The binder covers a largely helical patch of bacterial holo-[acyl-carrier-protein] synthase, where an exposed proline and a leucine lie among charged side chains, several of them arginines and lysines. It is a 76-residue minibinder that meets this surface with its strands and the loops between them.

Target sequence: MILGVGLDLIEVSRVESAIRKQGAPFLERIGRPAEHKAAPAKSAASARRAEYWAARFAAKEAFAKALGTGIGATVPFRSVGVVKSASGKPELEYSLELKRVLKRRGVTKAHLSLTHTAQYAAAMVVLEGKGTRGK

Starting binder sequence: QSILDKAKEALEKGEDFEEEAYKDPYGDIEVKVKNGVMEVGVYKSKHVDKVIKWAKKNGYKYERQALVVTISKPNQ

Here is the predicted structure of the unmutated complex.
Amino acid sequence: MILGVGLDLIEVSRVESAIRKQGAPFLERIGRPAEHKAAPAKSAASARRAEYWAARFAAKEAFAKALGTGIGATVPFRSVGVVKSASGKPELEYSLELKRVLKRRGVTKAHLSLTHTAQYAAAMVVLEGKGTRGK
Amino acid sequence: QSILDKAKEALEKGEDFEEEAYKDPYGDIEVKVKNGVMEVGVYKSKHVDKVIKWAKKNGYKYERQALVVTISKPNQ
């Protein structure tokens, strides 16, 4: 059954500005190692880098909304990330601590959809599972 | 015993391994061993250099991609 749904929309220009103003420390606070590995090189166009990271921001926010917590103590930015499957499909990955939270909440699957334009990135997350309520 | 030393034992035995550590000498760190390949993820560039130094000291092959170091036994 569906346990939660989250949607987030973010302006690419806000992410581009944050990267420009704060540099690598900004992305190190939010990105998981796999997300840094897949990211456009620092030499790539700033717009392309901003689109990539804006999509990750949107996905993390959408996930935390679907879980019902928002980004915070239960779901820090670095606890959830976006990776690609063997087929190239974007999927969510989690820290070991967050996996334990998901198991306790009966989440068995998360569905992720991403899209963007030059101006906006959006992500939708649907959490599926049995929940913690017995019948 | 450090998380990398535990992972080394698993790599040498051909076993799977997955752990995370916080406030490790390598900083916040995650390590996964699967199919004879060790992937080490860190959260700061200075900690990548420590992981590479460890891989060299132990005679492993390694490849860096940003904040990830992929490590394997020689000639795999």

Every structure and binding outcome described here is computed, and none has been measured.

At the start, binder residues Glu30, Tyr43 and Val68 gather around target Pro33, while binder Asp28, Glu30 and Glu39 form salt bridges with target Arg78, Arg32 and Lys37, respectively. The binder's Gln65 to Val68 stretch lies against target His36 and Lys37, and its first strand reaches target Ser95 and Leu96. Each step makes a mutation in the template, meaning the best design so far, and is judged against it.

The first step, V68A, shortens a valine in the binder's fifth strand that rests on target Pro33 and Lys37. Following this mutation, predicted binding is greatly reduced. The variant has no reliable placement on the target, so there are no new contacts to read. The valine's branched side chain probably fills space between the proline ring and the lysine's hydrocarbon stem that alanine cannot.

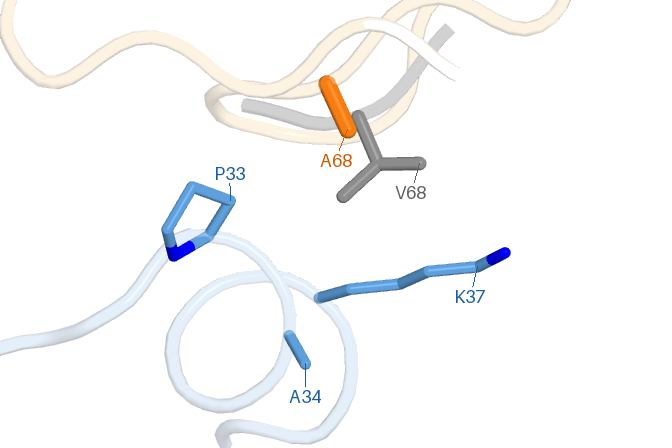
V68A is shown near target Pro33, Ala34 and Lys37, with the old side chain in gray, the new one in orange and target residues in blue. Here and below, any dashes link polar atoms that lie close in one sampled model; the text counts only contacts that most of the models share.

Y43K replaces a binder loop tyrosine that lies against target Pro33 and Arg78. The prediction is severely impaired binding, again without a trustworthy bound arrangement. Lysine removes a flat ring and brings positive charge toward an arginine, and either could be responsible.

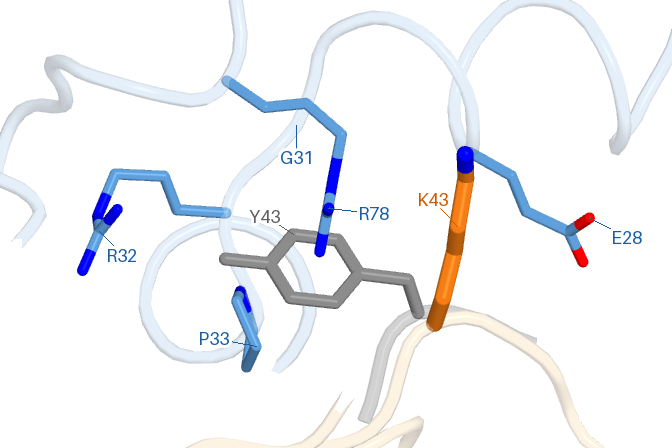
Y43K is shown with target Glu28, Gly31, Arg32, Pro33 and Arg78.

G41W puts tryptophan in the binder's third strand, where glycine only grazes target Pro33. Applied to the template, it yields a much looser predicted binder. No dependable docked structure emerges. The likely explanation is that the strand passes too close to the target to leave room for so large a side chain.

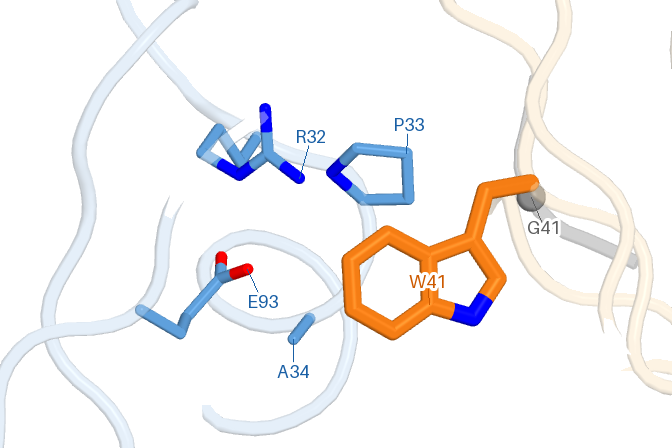
G41W is shown with target Arg32, Pro33, Ala34 and Glu93.

E20N changes a first-strand glutamate that lies along target Ser95 and Leu96 and hydrogen bonds to the Leu96 backbone. Binding after this mutation is computed to be weaker. Binder Asn20 still touches Leu96, and both it and binder Tyr22 hydrogen bond to target Glu97, but the Ser95 contact and the Leu96 backbone bond are gone. Binder Glu30 also leaves target Pro33. The shorter side chain seems unable to reach the original backbone partner, and the new bonds apparently do not compensate.

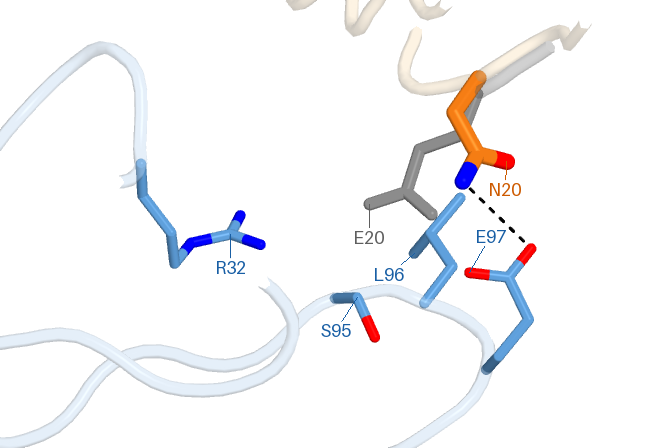
E20N is shown with target Arg32, Ser95, Leu96 and Glu97.

E20A cuts the same glutamate, with its hold on target Ser95 and Leu96, back to a methyl group. Following the mutation, modelled binding is reduced. Binder Ala20 hardly reaches Leu96, and binder Glu30 again loses target Pro33. Taken together, the two replacements suggest that this position needs the length and the hydrogen-bonding tip of glutamate.

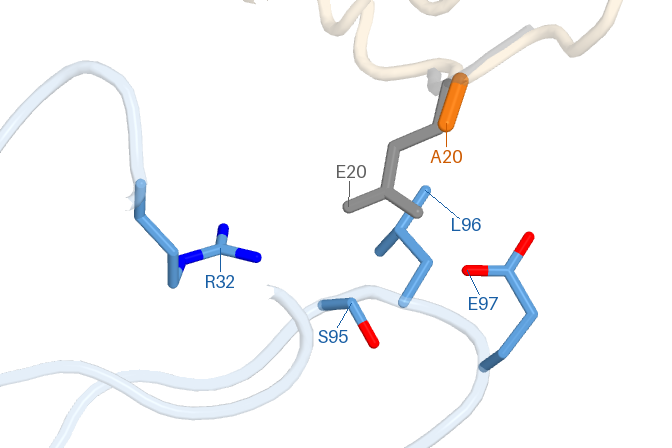
E20A is shown with target Arg32, Ser95, Leu96 and Glu97.

D28W exchanges a binder loop aspartate, paired with target Arg78, for a large aromatic residue. The model reports impaired binding. The tryptophan finds no lasting partner, although binder Glu20 gains a hydrogen bond to the backbone of target Glu97 and binder Tyr43 gains contact with target Arg32. Binder Glu30 comes off target Pro33. Losing the salt bridge probably outweighs the gains elsewhere.

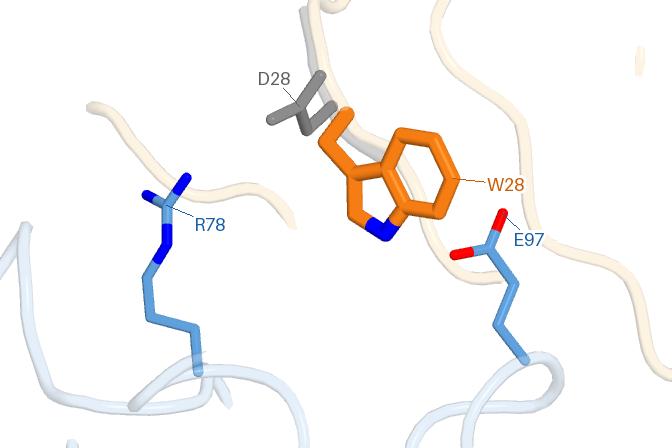
D28W is shown with target Arg78 and Glu97.

Y43W enlarges the binder ring that sits against target Pro33 and Arg78. This mutation yields a tighter predicted binder and is carried forward as the template. Binder Trp43 keeps both contacts, extends onto target Arg32 and hydrogen bonds to the backbone of target Gly31. Binder Glu20 gains a bond to the backbone of target Glu97, though it also sits near that residue's like charge. Aromatic faces pack well against proline and arginine, which plausibly explains the gain. Binder Glu30 loses its contact with Pro33 here too, so that loss alone is unlikely to explain the earlier setbacks.

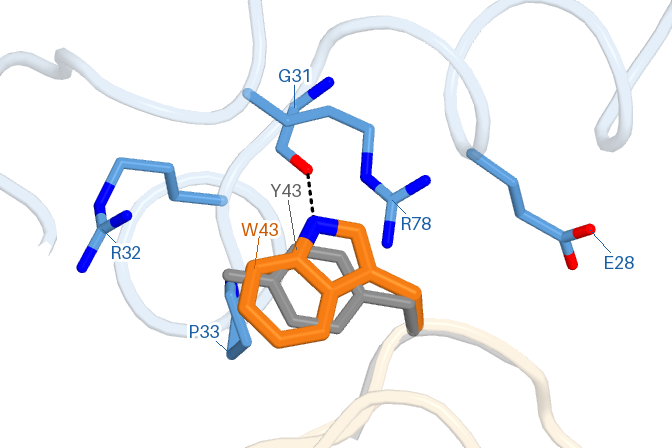
Y43W is shown with target Glu28, Gly31, Arg32, Pro33 and Arg78.

Q65Y, made on the Trp43 template, replaces a fourth-strand glutamate neighbour of target Lys37 in name only for its amide: the old residue is glutamine, and it leans on that lysine. Binding after the mutation is predicted to fall. Binder Tyr65 leans on the same lysine, so the contacts do not explain the result. A flexible amide may simply suit the lysine's charged end better than a rigid ring.

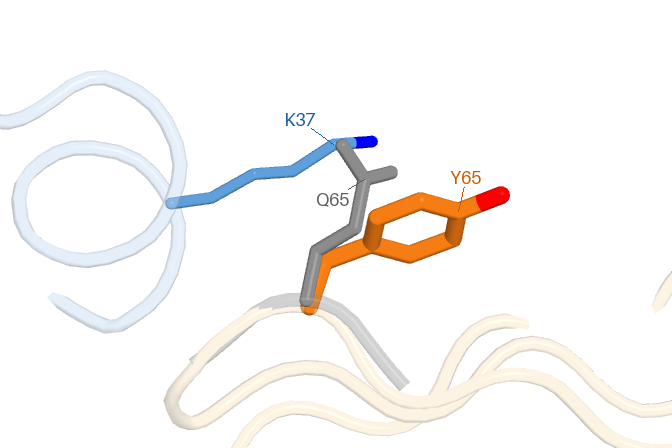
Q65Y is shown with target Lys37.

Q65L swaps that glutamine beside target Lys37 for a nonpolar side chain of similar size. Following this mutation, predicted binding drops sharply, and the binder can no longer be placed with confidence. Leucine cannot hydrogen bond through its side chain, while tyrosine keeps a polar tip, so the two results are consistent with a preference for polarity here.

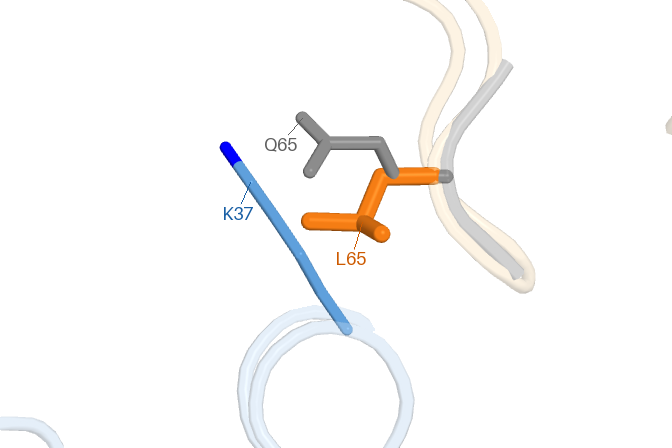
Q65L is shown with target Lys37, the variant laid onto the earlier design's pose.

E19S alters a first-strand glutamate that only brushes target Leu96. The computed result is impaired binding. Binder Ser19 brushes Leu96 just as lightly, and the contacts offer no explanation. An effect on the strand itself, or on the binder's overall charge, is possible.

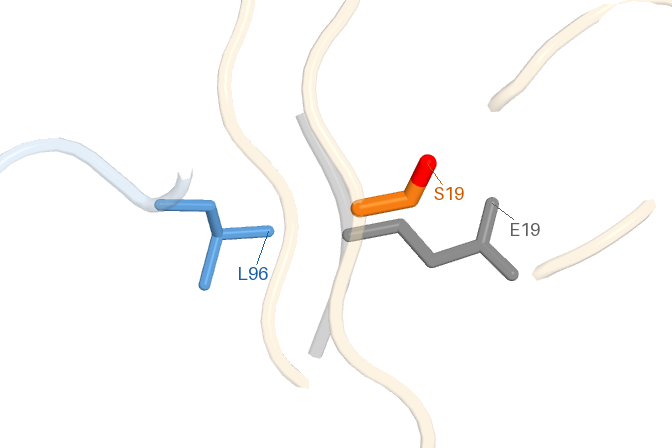
E19S is shown with target Leu96.

D28Y returns to the binder aspartate that forms a salt bridge with target Arg78. On this template, it yields a far looser binder in the prediction. Binder Tyr28 makes only glancing contact with target Arg32, and binder Trp43 loses its bond to target Gly31. Binder Glu30 regains target Pro33, and binder Ser45 hydrogen bonds to target Glu28. Both aromatic replacements give up the pairing with Arg78, which suggests that charge matters more than bulk in this loop position.

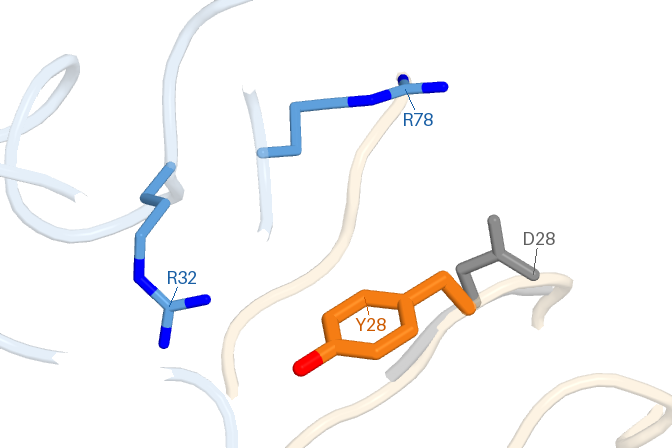
D28Y is shown with target Arg32 and Arg78.

W43F trims the binder tryptophan that covers target Arg32, Pro33 and Arg78 and bonds to the Gly31 backbone. Binding after this mutation is predicted to improve, and the Phe43 design becomes the template. Phenylalanine gives up the hydrogen bond but keeps the packing. Next to it, binder Lys44 now rests on target Glu28, and binder Ser45 makes a backbone hydrogen bond with that glutamate. A compact, wholly nonpolar ring may let the loop settle closer than tyrosine or tryptophan does, and the Gly31 bond appears dispensable.

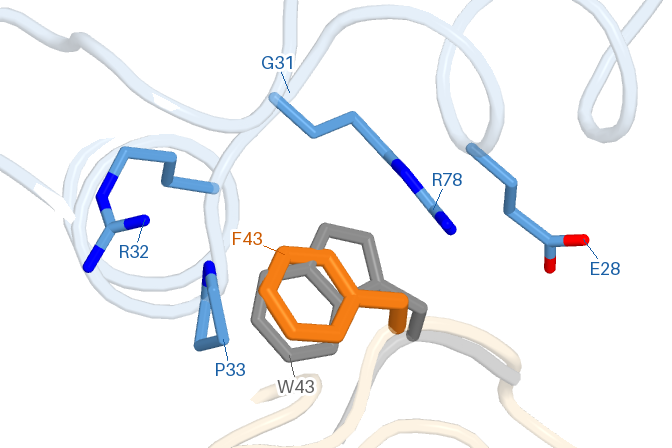
W43F is shown with target Glu28, Gly31, Arg32, Pro33 and Arg78.

V68A is now made on the Phe43 template, where the binder valine still sits on target Pro33 and Lys37. Following the mutation, modelled binding is greatly reduced. Binder Ala68 keeps no consistent contact with the target. The same large loss on two different templates supports the idea that the valine supplies packing the interface depends on.

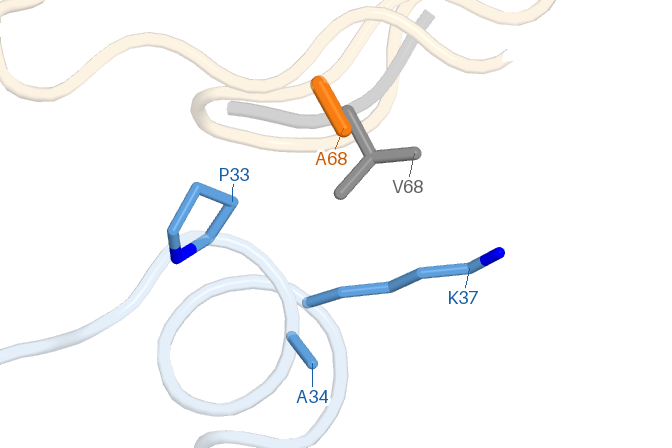
V68A is shown with target Pro33, Ala34 and Lys37.

E18Y replaces a first-strand glutamate that, in this template, lies on target Leu96 and forms a salt bridge with target Lys99. The model gives impaired binding. Binder Tyr18 keeps the leucine contact but not the salt bridge. Binder Glu20 loses its bond to the backbone of target Glu97, while binder Ser45 adds one to target Glu28. The charge pair probably helps hold this strand against the target.

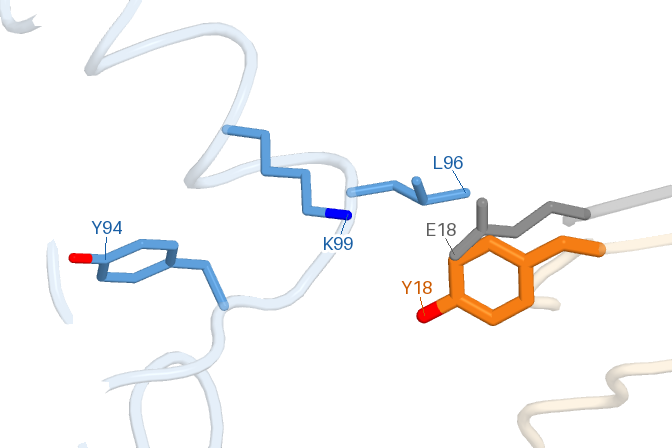
E18Y is shown with target Tyr94, Leu96 and Lys99.

S45N changes a serine in the binder's second helix that makes a backbone hydrogen bond with target Glu28. It yields a binder predicted to be about equivalent to the template, and is not carried forward. Binder Asn45 keeps the backbone bond and adds another hydrogen bond to Glu28, but binder Glu18 loses its salt bridge with target Lys99. The changes may cancel, or an exposed hydrogen bond may be worth little in competition with water.

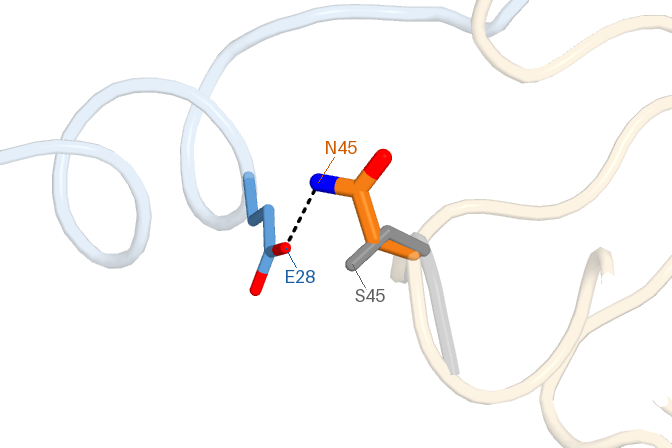
S45N is shown with target Glu28.

S45L places a nonpolar side chain at that same serine beside target Glu28. Binding after this mutation is expected to be weaker. The backbone bond survives, so the contacts do not account for the loss. Serine and asparagine are both small and polar, and leucine may be a poorer neighbour for a carboxylate while finding no packing of its own.

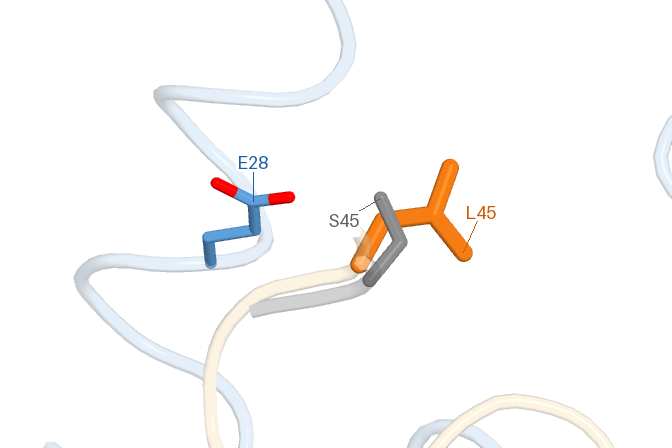
S45L is shown with target Glu28.

V42N alters a binder loop valine that has only marginal contact with target Pro33. Following the mutation, predicted binding is much reduced. Binder Asn42 touches the proline just as faintly, and the salt bridge between binder Glu18 and target Lys99 disappears. S45N loses that bridge at no clear cost, so it is unlikely to be the whole cause. The valine may instead support the shape of the loop that presents binder Phe43.

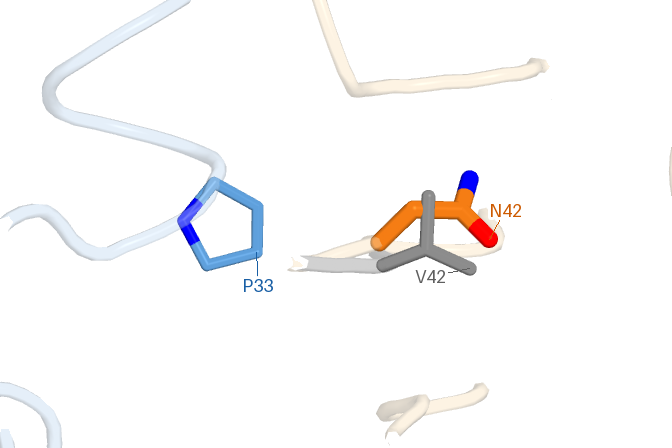
V42N is shown with target Pro33.

E30D shortens the second-strand glutamate that pairs with target Arg32. The prediction is strongly impaired binding. Binder Asp30 still forms the salt bridge, but binder Glu20 loses its bond to the backbone of target Glu97. These contacts explain little of so large a loss. Keeping the pair with a shorter side chain may pull the binder away from its best fit.

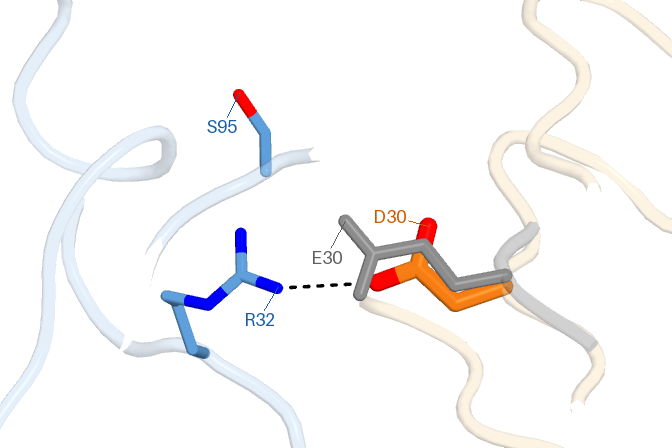
E30D is shown with target Arg32 and Ser95.

E18Q removes the charge from the binder glutamate that meets target Leu96 and Lys99, while nearly preserving its shape. Applied to the template, it yields a looser predicted binder. Binder Gln18 stays on the leucine and has no salt bridge. Since tyrosine behaves similarly, the negative charge is probably what both replacements lack.

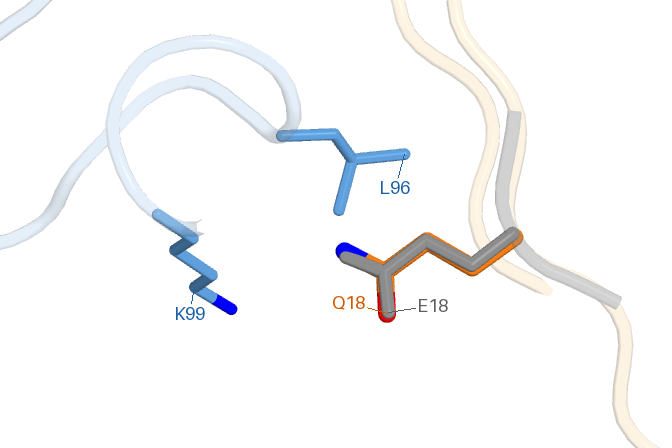
E18Q is shown with target Leu96 and Lys99.

The best design overall is the Phe43 template. It differs from the start only by Y43F, reached through Y43W and then W43F. Its predicted binding is far better than that of the starting design, and its interface is modelled with confidence.

Final binder sequence: QSILDKAKEALEKGEDFEEEAYKDPYGDIEVKVKNGVMEVGVFKSKHVDKVIKWAKKNGYKYERQALVVTISKPNQ

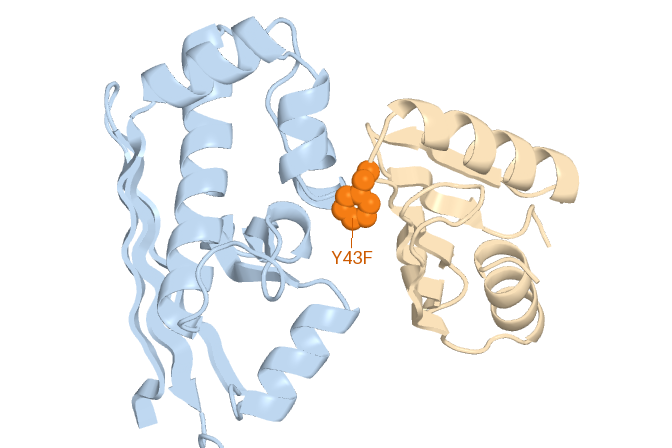
The whole final complex is shown with the target in pale blue, the binder in pale orange and the side chain changed by Y43F as orange spheres.

On this target, the predictions favor close nonpolar packing around Pro33. Binder position 43 does best with an aromatic ring against target Arg32, Pro33 and Arg78, with phenylalanine ahead of tryptophan, tryptophan ahead of tyrosine, and lysine far behind. Binder position 68 needs the bulk of valine against target Pro33 and Lys37. Binder Gly41 and Val42 are worth keeping despite their slight contact, since tryptophan at the first and asparagine at the second each carry a large predicted cost.

Around that centre, the predictions favor acidic side chains with suitable reach: binder Asp28 for target Arg78, binder Glu30 for target Arg32, binder Glu18 for target Lys99, and binder Glu20 for the target backbone at Leu96 and Glu97. They also prefer glutamate at binder position 19, a small polar residue at 45, and glutamine at 65, which hydrogen bonds to target Lys37 in the final model. The changes they disfavor are shortening or neutralizing these acids and trading polar contacts for large aromatic or hydrophobic side chains.